# Side-chain swaps in an antibody against an HNH motif protein

The target is an HNH endonuclease signature motif containing protein from Actinomycetes.

Target sequence: SVPLDLGRKHRLVKPHQRRALIARDRGCAFPSCHLPPRWTDAHHVIHWKDGGPTDLHNLVLLCRRHHRVIHHSHWDIRMINGLPHFLPPSWLDHTRTPRRNTLHTQHL

Starting antibody Fv, with heavy (H:) and light (L:) chains each numbered sequentially: VH: EVQLVESGGGLVQPGGSLRLSCAASGFDIFDYDMHWVRQAPGKGLEWVASIKPYYGSTYYADSVKGRFTISADTSKNTAYLQMNSLRAEDTAVYYCAREEPPKGLDYWGQGTLVTVSS VL: DIQMTQSPSSLSASVGDRVTITCRASQSISSYLAWYQQKPGKAPKLLIYSASSLQSGVPSRFSGSRSGTDFTLTISSLQPEDFATYYCQQNYITPGTFGQGTKVEIK

Here is the predicted structure of the unmutated complex.
């Protein structure tokens, strides 16, 4: 089988990695977002241009809107216990408490 | 006003190639998922391929994987479907459609006919 | 891939009848299902999205509902212009698969 982590050899996320990300994130990982996997793609937490590997611990599913939020705001992504957490900008939450999307694992 | 106009369909022999175009107006295709959906004569709808130009990612139905390539030129606001190694079963009307979450395929073109026969 | 089983494949009804079309997903898709109408020689048109939300410009006689993995399109009082084929599509995961269609014929 193909390894789940592709390191720095491949920038592009492979289909088997996307399936694993869907199993972990189940949709857009940004807090309070309900969008299903169909409208997401994988985002490198540490950007490829900055040396970020194409590994599951450095990938998160985001919808287009929240991908833009990450790129154009002071939200940060931190992987805690293998799960994506989002740190809000200081002006929104001065403690920058990590937030996780739990909506995809609930009945809503 | 949102419009999608397909072109490039026609008659082609098995094994041949065609390139379909989907010219979009009234919105920027960079911000939307774009799809090709086909319908064989007298049959239902079959999804063929999609592109997420914002991400640069592409997706294909198993029936066309390796033979068809979807692409987008955001400077021309146009999506394309390059169809190679065409087979008789590829004969269909090919629709271009825009997808807006959470609505699915909210705007469709009028289709372009591709006929693959000897 | 998620299979969408649509029933019936065709039906005949009179103007004024209540018409019900069913679509069943092979696994959970939450409420991410769309319904389309296609008239002969025309492109499909979006009617319902997110299982029950009515697209702008669609008459209120159309409605959608969900019970688990079963989805229903209802036309409360069939009109002559509703003669068409109806398709469901799941929007949960790629590929966004279509049902096989239901042709509605007016008696």
């Amino acid at each position: 089988s193909v390894p789940l982590d592709l390191g720095r050899k491949h920038r592009l996320v492979k289909p088997h990695q996307r399936r694993a990300l869907i199993a972990r994130d189940r949709g857009c990982a940004f807090p309070s977002c309900h969008l299903p996997p169909r409208w997401t793609d994988a985002h490198h937490v540490i950007h490829w241009k900055d040396g970020g590997p194409t590994d599951l611990h450095n990938l998160v599913l985001l919808c287009r809107r929240h991908h833009r939020v990450i790129h154009h705001s002071h939200w940060d992504i931190r992987m805690i216990n293998g799960l994506p957490h989002f740190l809000p900008p200081s002006w929104l939450d001065h403690t920058r408490t990590p937030r996780r999307n739990t909506l995809h694992t609930q009945h809503l | 006003e949102v419009q999608l106009v397909e072109s490039g369909g026609g008659l082609v022999q098995p094994g041949g190639s065609l390139r379909l175009s989907c010219a979009a107006s009234g919105f920027d295709i960079f911000d939307y998922d774009m799809h090709w959906v086909r319908q064989a004569p007298g049959k239902g709808l079959e999804w063929v391929a999609s592109i997420k130009p914002y991400y640069g990612s592409t997706y294909y139905a198993d029936s066309v994987k390796g033979r068809f390539t979807i692409s987008a030129d955001t400077s021309k606001n146009t999506a394309y479907l390059q169809m190679n190694s065409l087979r008789a079963e590829d004969t269909a009307v090919y629709y271009c459609a825009r997808e807006e979450p959470p609505k699915g395929l909210d705007y469709w073109g009028q289709g372009t006919l591709v006929t693959v026969s000897s | 891939d998620i299979q969408m089983t649509q029933s019936p494949s065709s039906l005949s009804a009179s103007v004024g009848d209540r018409v019900t079309i069913t679509c069943r997903a092979s696994q959970s898709i939450s409420s991410y299902l769309a319904w389309y109408q296609q008239k002969p020689g025309k492109a499909p048109k979006l009617l319902i999205y997110s299982a029950s939300s009515l697209q702008s410009g669609v008459p209120s006689r159309f409605s959608g509902s969900r019970s688990g993995t079963d989805f229903t399109l209802t036309i409360s009082s069939l009109q002559p212009e509703d003669f068409a084929t109806y398709y469901c599509q799941q929007n949960y995961i790629t590929p966004g698969t279509f049902g096989q269609g239901t042709k509605v014929e007016i008696k």

All structures and binding changes here are computed predictions, not experimental observations.

## Round 1: L:Ile93Asp

Q: L:Ile93, in CDR-L3, rests against target Ile22. What does a negative charge do here?

A: The predicted ranking barely moves, so the starting design remains the current lead. The aspartate forms a salt bridge with target Arg18 and a backbone hydrogen bond to Arg38, which may just offset the lost hydrophobic contact.

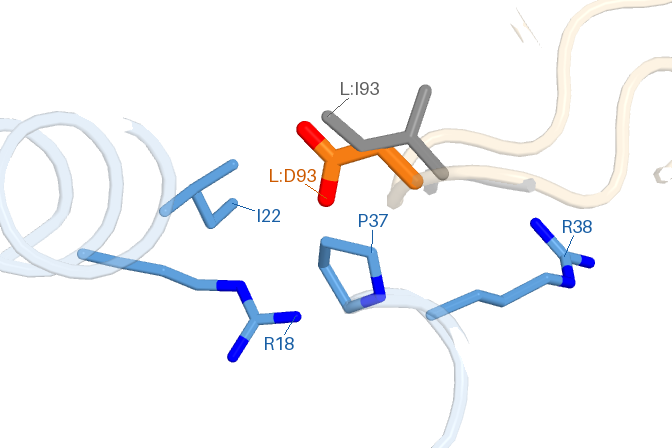
L:Ile93Asp near target Arg18, Ile22 and Arg38, with the old side chain gray, the new one orange and target residues blue. Each close-up shows one of several predicted models, with close polar atoms joined by dashes; only those that persist from model to model count as bonds in the text.

## Round 2: H:Tyr54Phe

Q: H:Tyr54, in CDR-H2, lies against target Arg64, His67 and Arg68 and hydrogen bonds to His67. Does its hydroxyl matter?

A: The variant is about as likely to bind, by the model, and the tyrosine stays. Phenylalanine touches the same residues without the hydrogen bond, suggesting that the ring does most of the work.

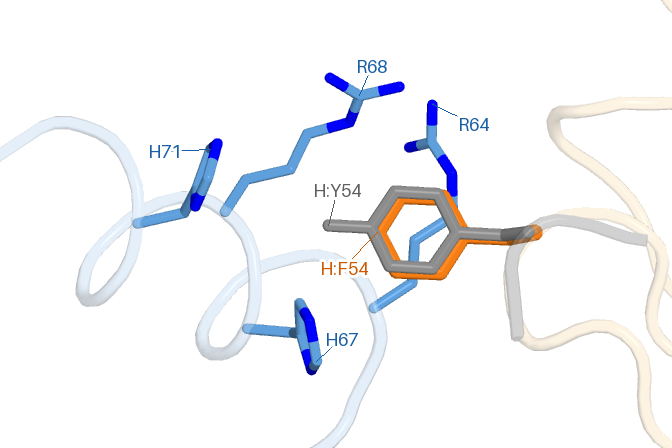
H:Tyr54Phe with target Arg64, His67 and Arg68.

## Round 3: H:Asp33Asn

Q: H:Asp33, in CDR-H1, only grazes target Arg38 and Trp39. What if its acid becomes an amide?

A: The result is a far poorer predicted binder and is dropped. The model cannot place it reliably on the target. Such slight contacts do not explain the fall, though the charge may help in this arginine-rich neighborhood.

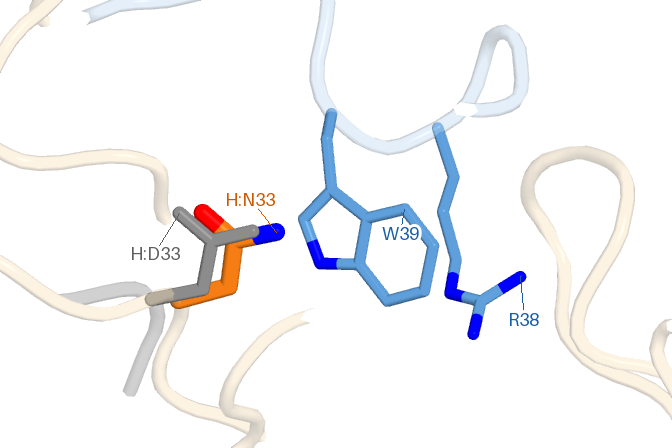
H:Asp33Asn beside target Arg38 and Trp39.

## Round 4: H:Glu99Ser

Q: H:Glu99, in CDR-H3, forms a salt bridge with target Arg38, and both leans on and hydrogen bonds to Trp39. How does serine compare?

A: It ranks lower in the predictions and is not kept. The pose becomes uncertain, plausibly because a small, neutral side chain cannot supply the salt bridge.

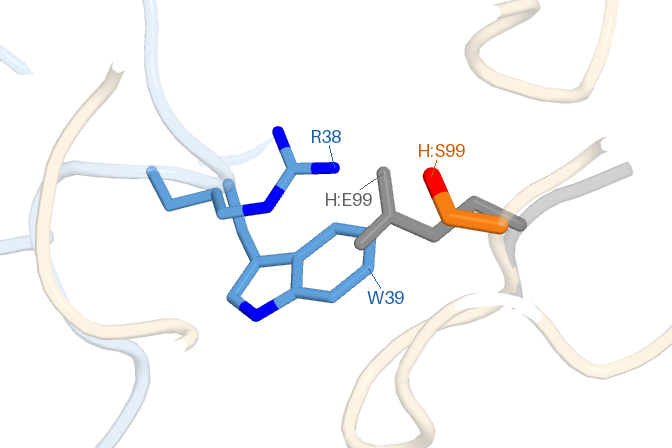
H:Glu99Ser with target Arg38 and Trp39.

## Round 5: L:Tyr32Leu

Q: L:Tyr32, in CDR-L1, sits against target Pro36 and Trp39 and hydrogen bonds to the His34 backbone. Can leucine fill the role?

A: This swap is predicted to impair binding severely and is discarded. No dependable pose emerges. Leucine is hydrophobic, but it probably matches the proline and tryptophan rings less well than a flat aromatic face does.

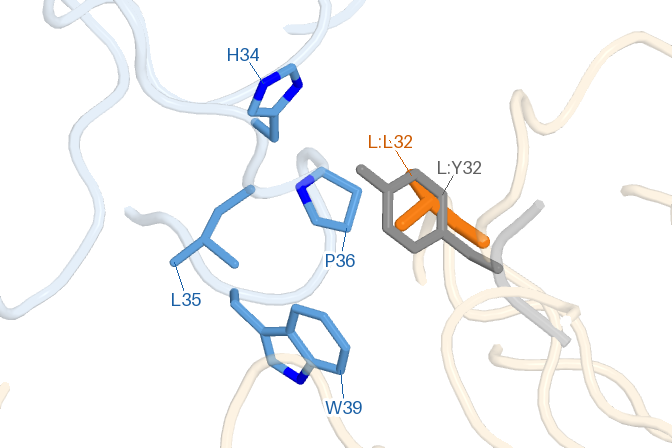
L:Tyr32Leu near target His34, Pro36 and Trp39.

## Round 6: L:Tyr32Glu

Q: What about glutamate in place of L:Tyr32, next to target His34, Pro36 and Trp39?

A: By the model, it is much less likely to bind, so the lead is unchanged. Its placement is unresolved. The swap removes the ring and brings a charge to a largely nonpolar patch, and both may be costly.

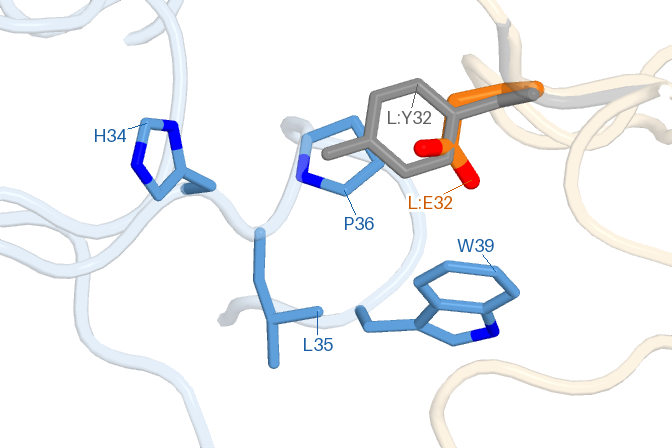
L:Tyr32Glu laid onto the lead's pose, with target His34, Pro36 and Trp39.

## Round 7: H:Tyr59Asp

Q: H:Tyr59, in CDR-H2, hydrogen bonds to target Asp41. How does aspartate fare here?

A: Predicted binding is essentially unchanged, and the swap is not adopted. The aspartate makes no lasting contact with the target, so the original hydrogen bond appears dispensable.

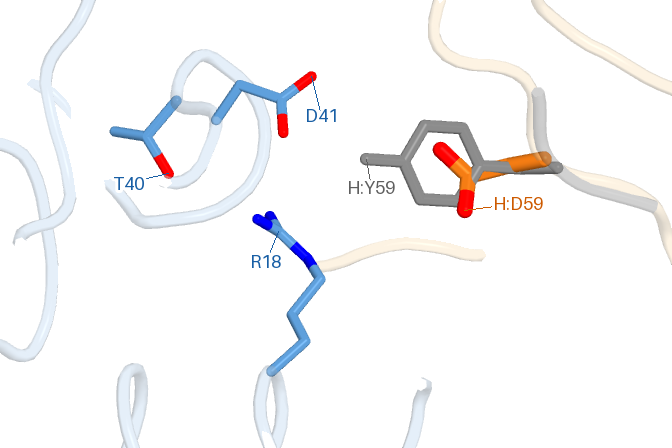
H:Tyr59Asp near target Arg18 and Asp41.

## Round 8: H:Pro101Ile

Q: H:Pro101, in CDR-H3, nestles against target Leu35 and Trp39. What does a branched hydrophobic side chain change?

A: The two designs rank about level in the model, and proline stays. Isoleucine meets the same residues, while H:Tyr59 picks up a contact with target Arg18. Nonpolar contact seems to matter more here than proline's rigidity.

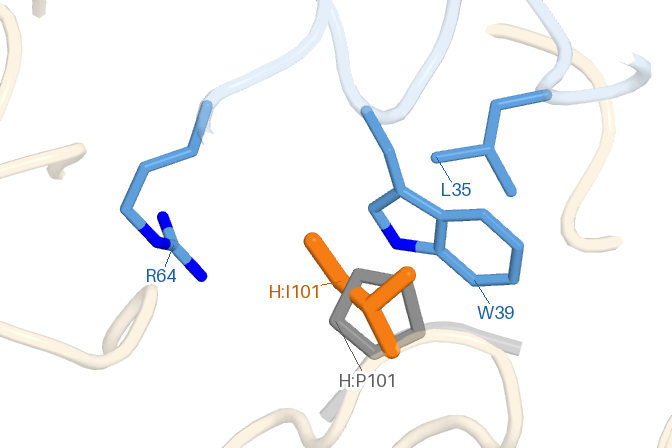
H:Pro101Ile with target Leu35 and Trp39.

## Round 9: H:Glu99Leu

Q: H:Glu99 pairs with target Arg38 and touches Trp39. Does leucine suit this spot?

A: Leucine makes a much poorer predicted binder and is set aside. The model finds no convincing arrangement. A greasy side chain might suit tryptophan, but it offers neither a salt bridge nor a hydrogen bond.

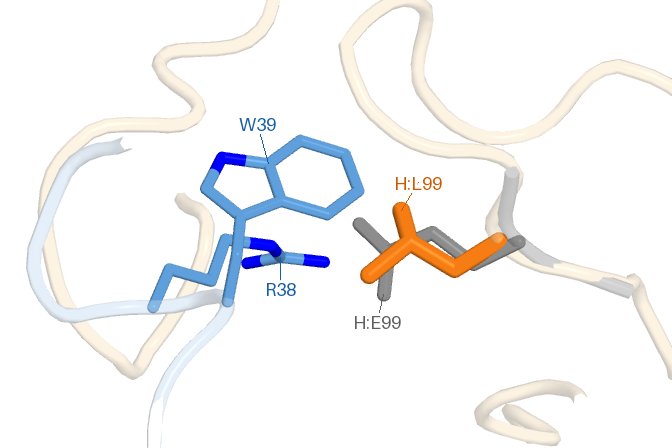
H:Glu99Leu beside target Arg38 and Trp39.

## Round 10: H:Asp31Val

Q: H:Asp31, in CDR-H1, makes a salt bridge with target Arg68 and a backbone hydrogen bond to Arg64. What happens with valine?

A: The predicted ranking drops sharply, so aspartate is retained. With the pose in doubt, the likeliest explanation is that these arginines lose a neighboring negative charge.

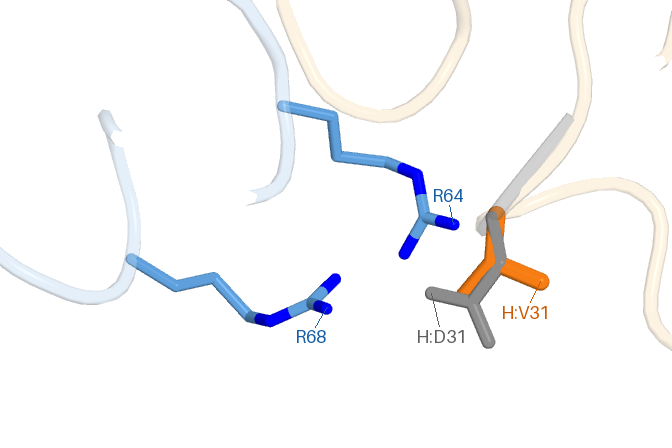
H:Asp31Val with target Arg64 and Arg68.

## Round 11: H:Glu99Met

Q: Methionine is long and flexible, like H:Glu99. Can it take over the contacts with target Arg38 and Trp39?

A: The model rates it far less likely to bind, and it goes no further. No trustworthy pose is found. Similar reach apparently cannot make up for the missing carboxylate.

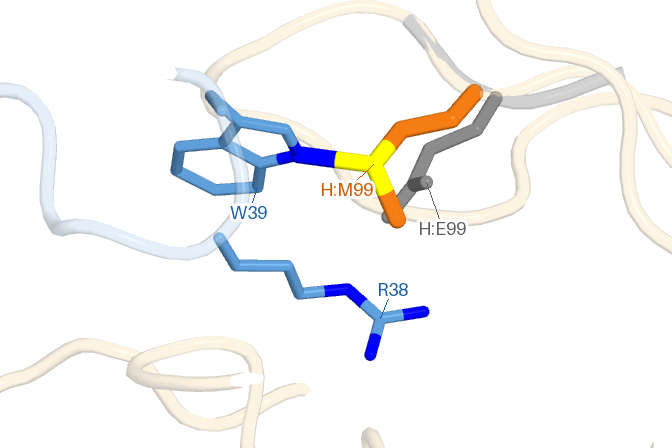
H:Glu99Met near target Arg38 and Trp39.

## Round 12: H:Tyr54Lys

Q: How does lysine do in place of H:Tyr54, whose ring meets target Arg64, His67 and Arg68?

A: It is predicted to impair binding greatly and is rejected. The complex is too uncertain to read contacts from. Lysine lacks the ring that tyrosine and phenylalanine share, and the arginines may repel its positive charge.

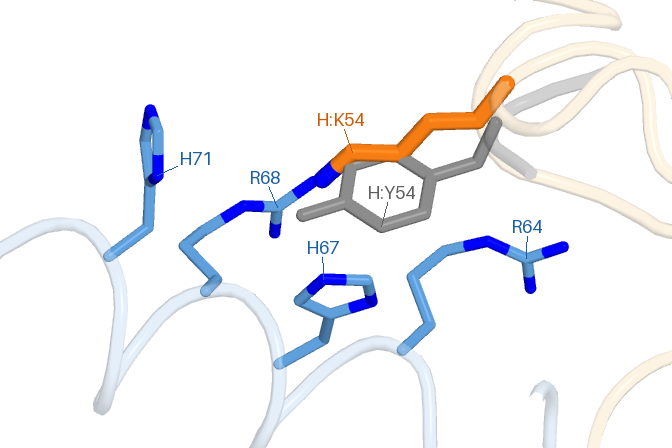
H:Tyr54Lys with target Arg64, His67 and Arg68.

## Round 13: L:Gly96Arg

Q: L:Gly96, in CDR-L3, makes only glancing contact with target Arg38. What does adding an arginine do?

A: This variant ranks far lower in the model, so glycine stays. It has no reliable pose. Crowding, repulsion from Arg38 or the loss of glycine's backbone freedom could each contribute.

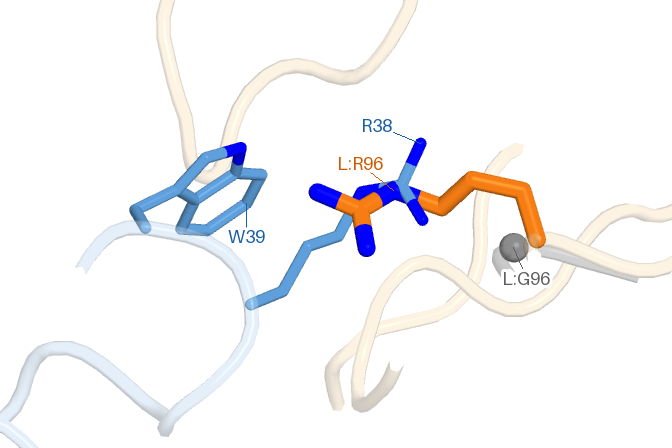
L:Gly96Arg laid onto the lead's pose, with target Arg38 and Trp39.

## Round 14: L:Tyr32Phe

Q: L:Tyr32 hydrogen bonds to the backbone of target His34, while its ring meets Pro36 and Trp39. What if only the hydroxyl goes?

A: The variant is a better predicted binder and becomes the current lead. Phenylalanine keeps the ring contacts and gives up the hydrogen bond. Together with the leucine and glutamate results, this points to the aromatic ring as the useful part. The contacts do not explain the gain itself, though the hydroxyl may cost more to strip of water than its bond repays.

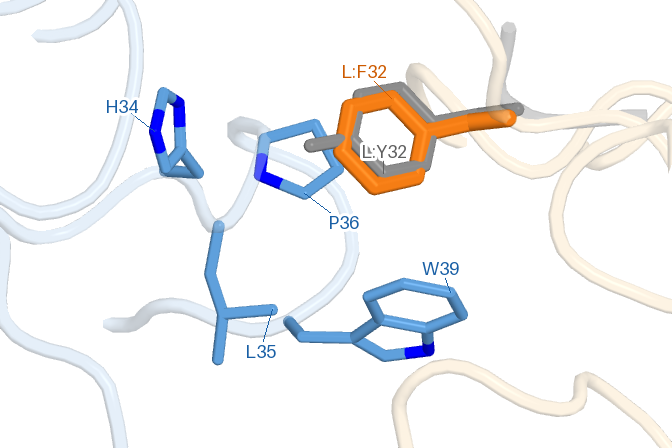
L:Tyr32Phe with target His34, Pro36 and Trp39.

## Round 15: H:Glu99Asp

Q: In the lead carrying L:Phe32, H:Glu99 lies against target Arg38 and Trp39, with a salt bridge to the first and a hydrogen bond to the second. What does shortening it by one carbon do?

A: The swap is predicted to improve binding greatly and is carried forward. Aspartate keeps the salt bridge and both interactions with Trp39, but no longer presses against Arg38. L:Asn91 now touches and hydrogen bonds to that arginine, while H:Asp33 loses a salt bridge it makes with target Arg64 in the previous lead.

The shorter acid may leave room for Arg38 to engage both antibody chains. Serine, leucine and methionine all rank below glutamate, so charge appears to be the requirement and length the refinement.

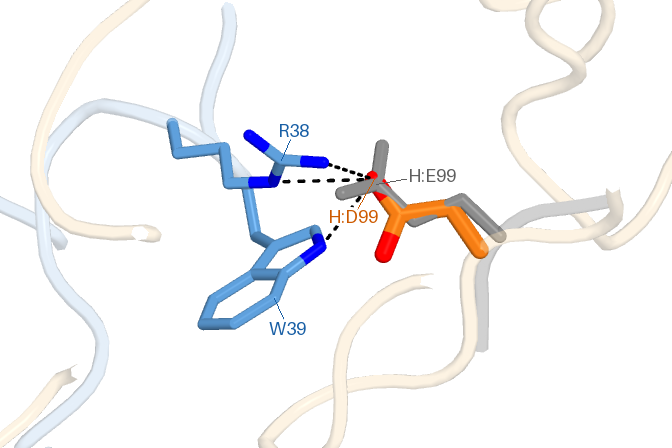
H:Glu99Asp with target Arg38 and Trp39.

## The final design

The best design combines L:Tyr32Phe and H:Glu99Asp. It is a far better predicted binder than the start, with a confidently modelled interface.

Final sequence: VH: EVQLVESGGGLVQPGGSLRLSCAASGFDIFDYDMHWVRQAPGKGLEWVASIKPYYGSTYYADSVKGRFTISADTSKNTAYLQMNSLRAEDTAVYYCARDEPPKGLDYWGQGTLVTVSS VL: DIQMTQSPSSLSASVGDRVTITCRASQSISSFLAWYQQKPGKAPKLLIYSASSLQSGVPSRFSGSRSGTDFTLTISSLQPEDFATYYCQQNYITPGTFGQGTKVEIK

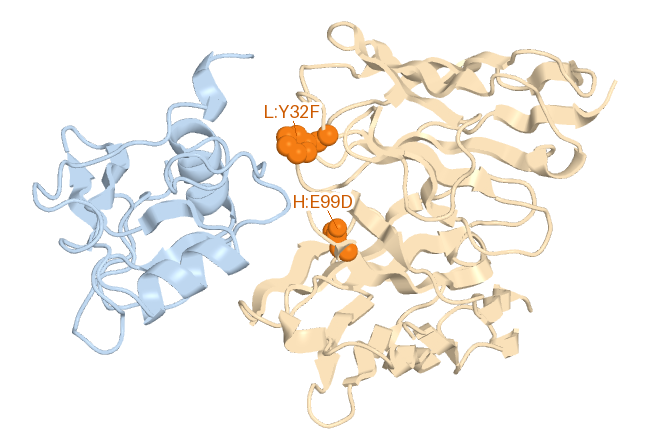
The final complex, with the target pale blue, the binder pale orange and the changed side chains as orange spheres.

## What this target wants

On the target loop from Leu35 to Trp39, the predictions favor an acid at H:99, preferably aspartate, facing Arg38 and Trp39. They also favor an aromatic ring at L:32, preferably phenylalanine, against Pro36 and Trp39, while proline or isoleucine serves at H:101. L:Asn91, L:Tyr92 and H:Lys52 also hold this loop, though none was varied.

At target Arg64, His67 and Arg68, the model favors aspartate at H:31 and an aromatic ring at H:54. Nearby, the unvaried H:Tyr55 hydrogen bonds to the target backbone from Leu62 to Arg64, and H:Ser57 bonds to Asp41. H:59 and L:93 look more forgiving, each tolerating aspartate.

The predictions argue against neutralizing H:31, H:33 or H:99, removing the rings at L:32 or H:54, and placing large positive side chains near the target's arginines, as at H:54 and L:96.